The target was an outer membrane protein beta-barrel domain-containing protein from the FCB group: MFKRFLIVAGFWVCCVSVNRADAGFGIFSLSTKAGLDVVQSNDTRHFFALQSDVATVFSKRLRLELSGEIGSGTDLDGTPIKSVGGGGFLRYLWPNESMTAFAYMGGGLGLNRLKRKRLILDTFEHDMQLTLHFILVGMEKHAMKGRIKALIEVRWVLGDEEDATALRTAVGLGVNFGKP

The starting design was a 65-residue minibinder: SKRKMSLKEMAKKAVPKIDEIIAVTEAELARVKNSPDANSPEGQEAIKSLEEYLSALRAIKAALQ

The site combined hydrophobic target strand residues, including Met105, Leu130, Phe134 and Trp156, with an acidic loop at Asp160–Glu162. The binder laid two helices against the strands, while its lysine-rich N-terminal loop met the acidic residues. All structures and effects on binding were computed, and none was tested experimentally. Each variant was compared with the parent sequence, the best design up to that point.

## Variant 1

The Lys4His/Ala14Trp/Glu52Trp variant was predicted to be a much weaker binder than the parent sequence. No reliable pose emerged. Binder Lys4 had formed salt bridges with target Asp127, Asp160 and Glu161, which a mostly neutral histidine would struggle to keep. The two tryptophans added bulk near target aromatic residues, so crowding may also have contributed.

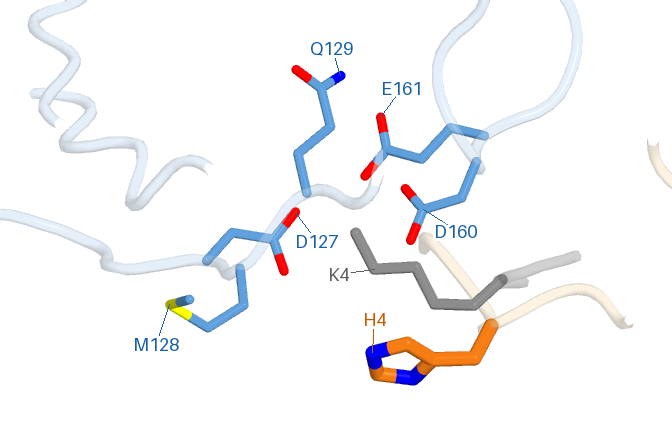
Lys4His laid onto the parent pose near target Asp127, Asp160 and Glu161, with the old side chain gray, the new one orange and target residues blue. Only one of the repeated predictions is pictured each time, with dashes for its possible hydrogen bonds; only those that persist from model to model count as bonds in the text.

## Variant 2

Lys17Tyr/Ile18Phe/Ala56Trp in the binder greatly weakened predicted binding. The original residues had rested against target Trp156, Phe134 and Met105, respectively. Three new aromatic rings may have been too much for these contacts, although the variant could not be placed well enough to tell.

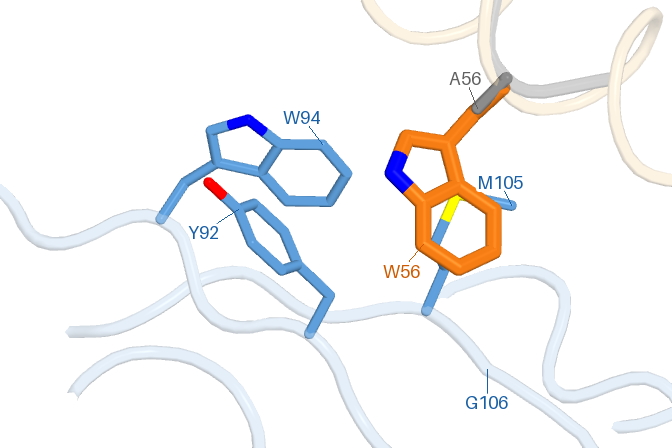
Ala56Trp laid onto the parent pose near target Tyr92, Trp94 and Met105.

## Variant 3

Met10Leu/Glu52Gln/Leu64His sharply lowered computed affinity and left the pose uncertain. In helix 1, binder Met10 had lain across target Leu130, Thr131 and Leu158–Asp160. Leucine preserved its hydrophobic character, whereas His64 put a polar ring where leucine had touched target Phe134. Their separate effects were unresolved.

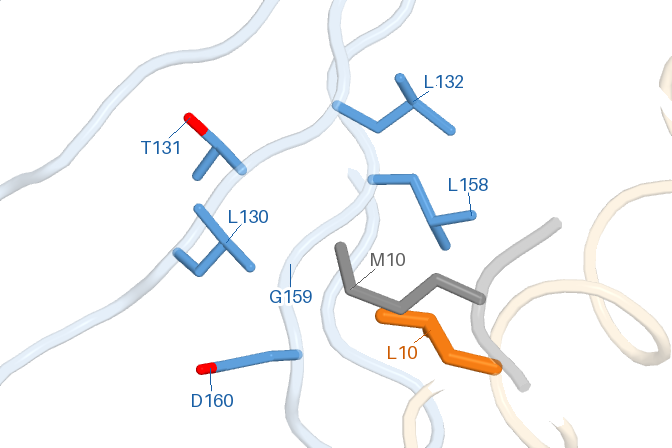
Met10Leu laid onto the parent pose near target Leu130, Thr131 and Leu158–Asp160.

## Variant 4

On the prediction, Glu45Asp/Tyr53Phe made binding much weaker. In helix 2, binder Glu45 had lacked a persistent contact, while Tyr53 had touched target Met105 and hydrogen-bonded to the backbone of target Leu136. Phenylalanine cannot form that bond, but without a dependable pose the loss could not be assigned to either edit.

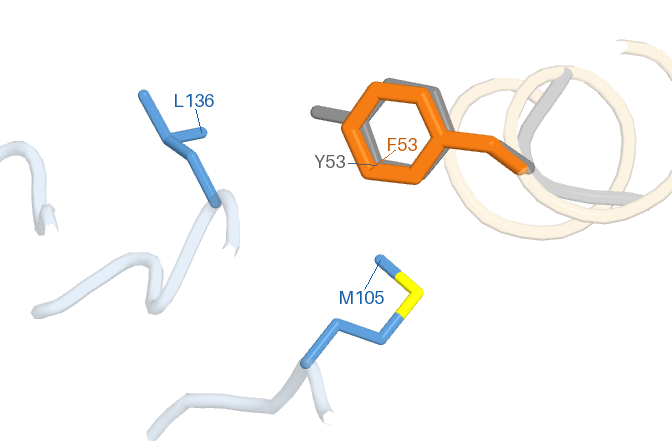
Tyr53Phe laid onto the parent pose near target Met105 and Leu136.

## Variant 5

Met10Phe/Lys17Arg gave a large loss of predicted affinity, and no arrangement was convincing. A rigid ring may have fitted poorly where the binder's flexible methionine had lain between target Leu130 and Leu158. Arg17 kept the positive charge but changed the shape presented to target Trp156.

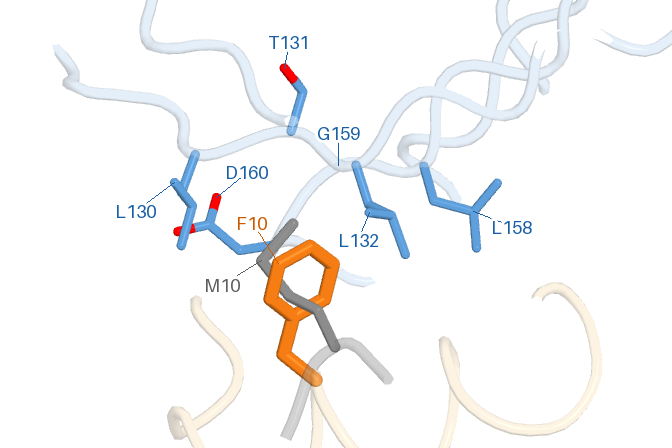
Met10Phe near target Leu130, Leu132 and Leu158.

## Variant 6

The Leu7Met/Met10Tyr variant was modelled as a weaker binder than the parent sequence. Its pose was again uncertain. Binder Leu7 had only grazed target Leu109, so the ring replacing the well-packed Met10 seemed the likelier cause, although neither edit was tried alone.

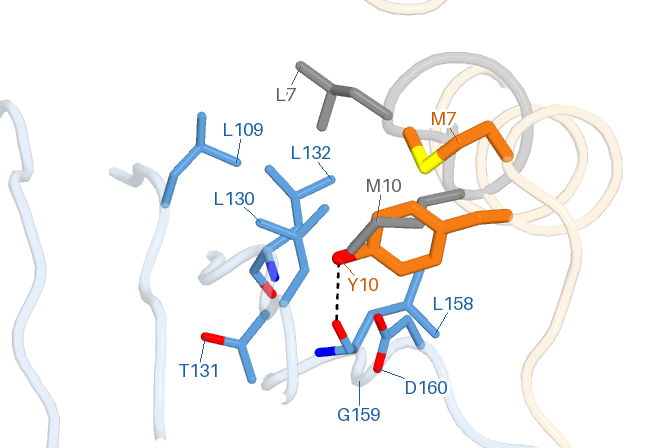
Met10Tyr and Leu7Met near target Leu109, Leu130 and Leu158.

## Variant 7

Lys4Leu/Glu52Leu/Leu64Val greatly weakened computed binding, leaving no trustworthy pose. Leucine could supply neither the salt bridges of binder Lys4 nor its hydrogen bond to the backbone of target Met128, a plausible reason for the loss. Val64 also shortened a side chain that had reached target Phe134. The starting design remained the parent sequence.

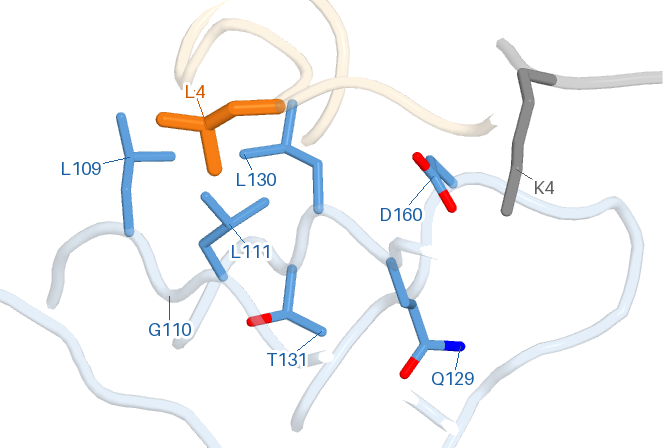
Lys4Leu laid onto the parent pose near target Gln129, Leu130 and Asp160.

## Variant 8

Glu28Arg/Tyr53Phe greatly raised predicted affinity, and both edits were carried forward. The pose shifted. Binder Phe53 lacked the hydrogen bond to target Leu136 but nestled against target Tyr92, Trp94 and Met105, a patch suited to a nonpolar ring. Arg28 only brushed target Trp94, where Glu28 had made no lasting contact.

Elsewhere, binder Arg3 gained a backbone hydrogen bond with target Glu162, and binder Lys13 and Lys17 reached target Leu158 and Phe134, respectively. Binder Met10 left target Thr131 and Gly159, and binder Ala56 left target Met105. Because Tyr53Phe had also appeared in the much weaker variant 4, its effect evidently depended on the accompanying edit, and the gain belonged to the pair.

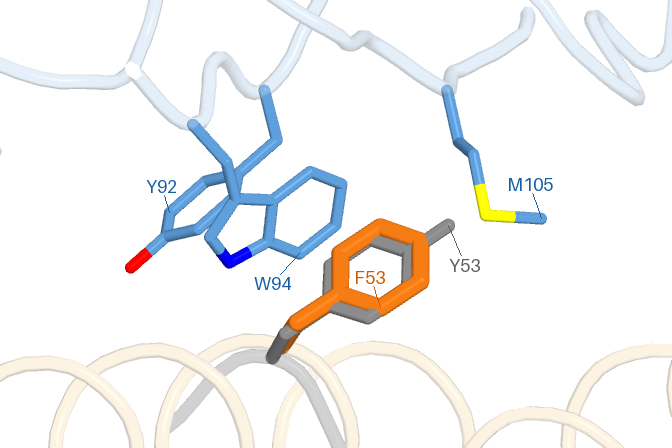
Tyr53Phe near target Tyr92, Trp94 and Met105, with the old binder laid onto the new pose.

## Variant 9

On the prediction, Lys48Glu/Ala56Leu/Ala63Pro made binding stronger, and all three edits entered the parent sequence. Binder Leu56 reached target Leu62 and Tyr92, which alanine had not, plausibly extending the hydrophobic patch beside binder Phe53. Positions 48 and 63 made no stable contact before or after, although indirect effects were possible. The gain came despite lost packing of binder Ile21, Glu45 and Ser49 against target Phe134, Arg61 and Tyr92, respectively.

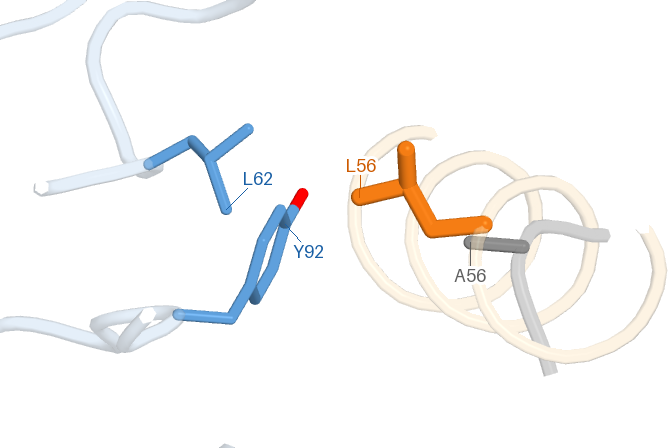
Ala56Leu near target Leu62 and Tyr92.

## Variant 10

Met10Trp/Phe53Met brought a large loss of predicted affinity, with no well-defined pose. Both ends of the interface changed. Tryptophan added bulk where binder Met10 had met target Leu130, Leu132 and Asp160, while Met53 removed the ring lying against target Tyr92 and Trp94. Either could have spoiled the fit.

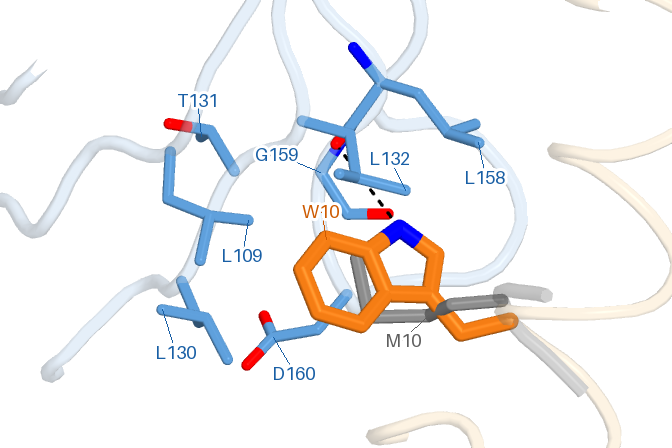
Met10Trp near target Leu130, Leu132 and Asp160.

## Variant 11

The Ala14Met/Lys17Tyr variant was expected to bind far more weakly than the parent sequence. It could not be placed reliably. Binder Ala14 had lightly touched target Leu132, Phe134 and Leu158, perhaps with little room to grow. Tyr17 replaced a flexible chain that had lain along target Phe134 and Trp156.

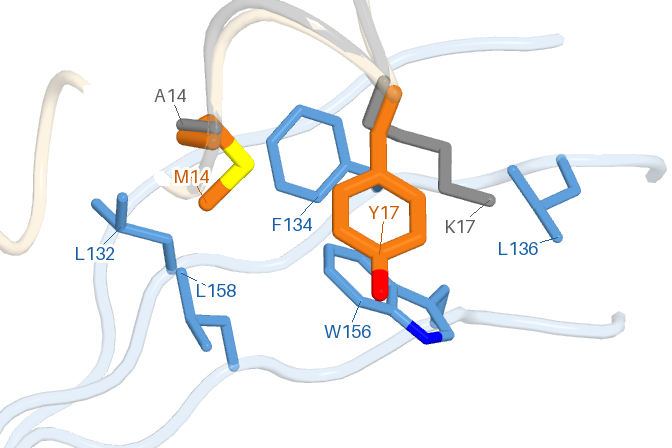
Ala14Met and Lys17Tyr laid onto the parent pose near target Leu132, Phe134, Trp156 and Leu158.

## Variant 12

Lys2Arg/Arg3Met/Leu7Phe greatly weakened modelled binding and left the arrangement unresolved. Binder Arg3 had held target Glu162 through a backbone hydrogen bond and a salt bridge, and methionine could not provide the latter. Positions 2 and 7 had made only glancing contacts, but their edits may have added to the loss.

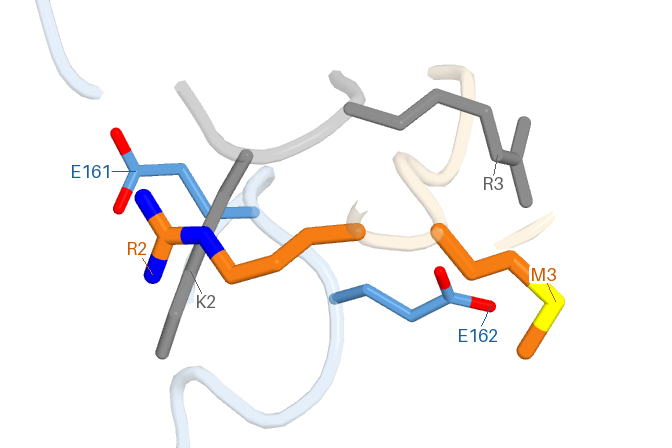
Lys2Arg and Arg3Met laid onto the parent pose near target Glu161 and Glu162.

## Variant 13

Lys13Phe/Ser49Phe sharply lowered predicted affinity, and no credible pose remained. Binder Ser49 had sat against target Arg61 and formed hydrogen bonds with target Tyr92 and Trp94. Phenylalanine lacked its hydroxyl and was probably too large there. Phe13 also altered the binder's contact with target Leu158.

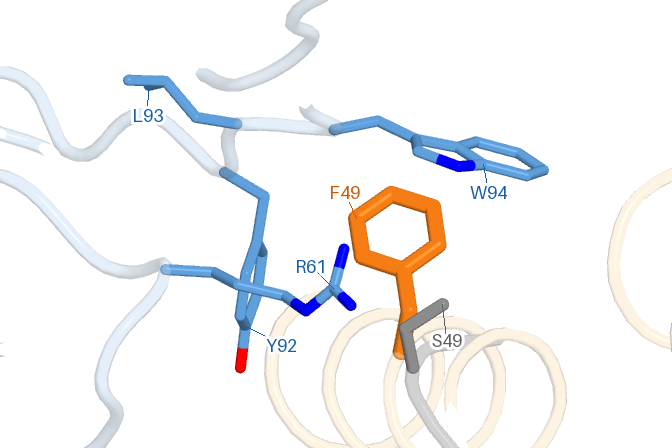
Ser49Phe near target Arg61, Tyr92 and Trp94.

## Variant 14

On the prediction, Glu52Ile/Phe53His made binding much weaker, with an uncertain pose. In the parent sequence, Glu52 had hydrogen-bonded to target Ser59 and Tyr92, which isoleucine could not do. His53 made the binder's neighbouring ring smaller and more polar, probably a poorer match for target Trp94 and Met105.

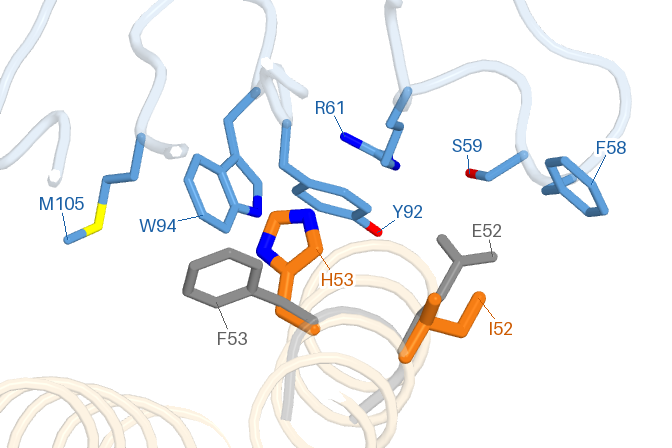
Phe53His and Glu52Ile laid onto the parent pose near target Ser59, Tyr92, Trp94 and Met105.

## Variant 15

Lys17Arg/Glu52Met/Leu56Met gave a large drop in computed affinity and no settled pose. Met52 removed the carboxylate that had bonded to target Ser59 and Tyr92. The other edits were more conservative, but reshaped side chains that had packed against target Phe134 and Trp156 (position 17) and target Leu62 and Tyr92 (position 56).

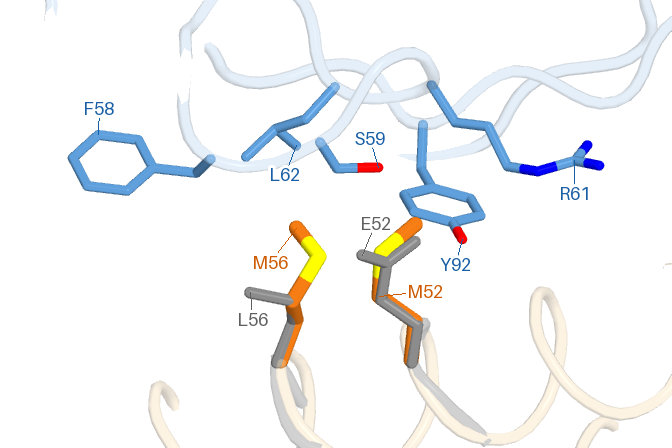
Leu56Met and Glu52Met laid onto the parent pose near target Ser59, Leu62 and Tyr92.

## Variant 16

The Lys2Tyr/Lys4Glu/Met10Leu variant was predicted to be a far weaker binder than the parent sequence. Here the new contacts could be read. Binder Glu4 kept none of the lysine's interactions, and binder Met5 lost its hold on target Asp160, suggesting repulsion from the acidic loop. Leu10 still touched target Leu130 and Asp160, exchanging target Leu132 for Gly159, while Tyr2 grazed target Met128. Binder Lys13 traded packing on target Leu158 for a hydrogen bond to the Gly159 backbone, and binder Leu7 settled against target Leu130, but these did not compensate.

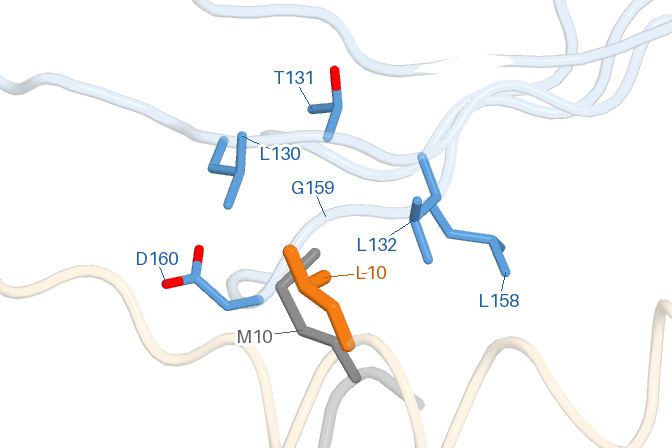
Met10Leu near target Leu130, Leu132, Gly159 and Asp160.

## The final design and the target's preferences

The best design was variant 9, carrying Glu28Arg/Lys48Glu/Tyr53Phe/Ala56Leu/Ala63Pro: SKRKMSLKEMAKKAVPKIDEIIAVTEARLARVKNSPDANSPEGQEAIESLEEFLSLLRAIKAPLQ

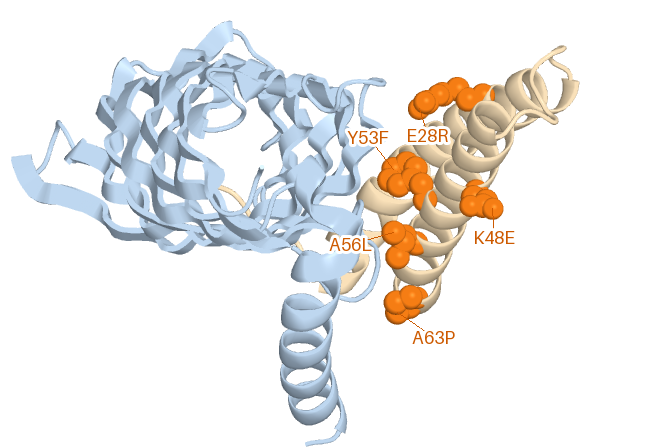
The whole final complex, with the target pale blue, the binder pale orange and side chains that differ from the start as orange spheres.

This design was predicted to bind far better than the start, with a confidently modelled interface, although binder Glu42 lay near the like-charged target Glu97. Since edits always came in groups, the preferences of individual positions remained inferences.

At the N-terminus, the predictions favoured positive side chains at binder positions 3 and 4, facing target Asp127 and Asp160–Glu162, with the Met5 backbone bonded to target Asp160. Along helix 1, they favoured flexible Met10 against target Leu130 and Leu132, a small residue at 14, and lysines at 13 and 17 lying along target Leu158, Phe134 and Trp156.

In helix 2, they favoured hydrophobic Leu50, Phe53 and Leu56 over target Leu62, Tyr92, Trp94 and Met105. Polar residues bordered this patch: binder Glu45 paired with target Lys60 and Arg61, while small Ser49 and acidic Glu52 supplied hydrogen bonds. The predictions argued against removing the positive charge at 3 or 4, placing aromatic rings at 10, 13, 14 or 17, and making 49 or 52 hydrophobic.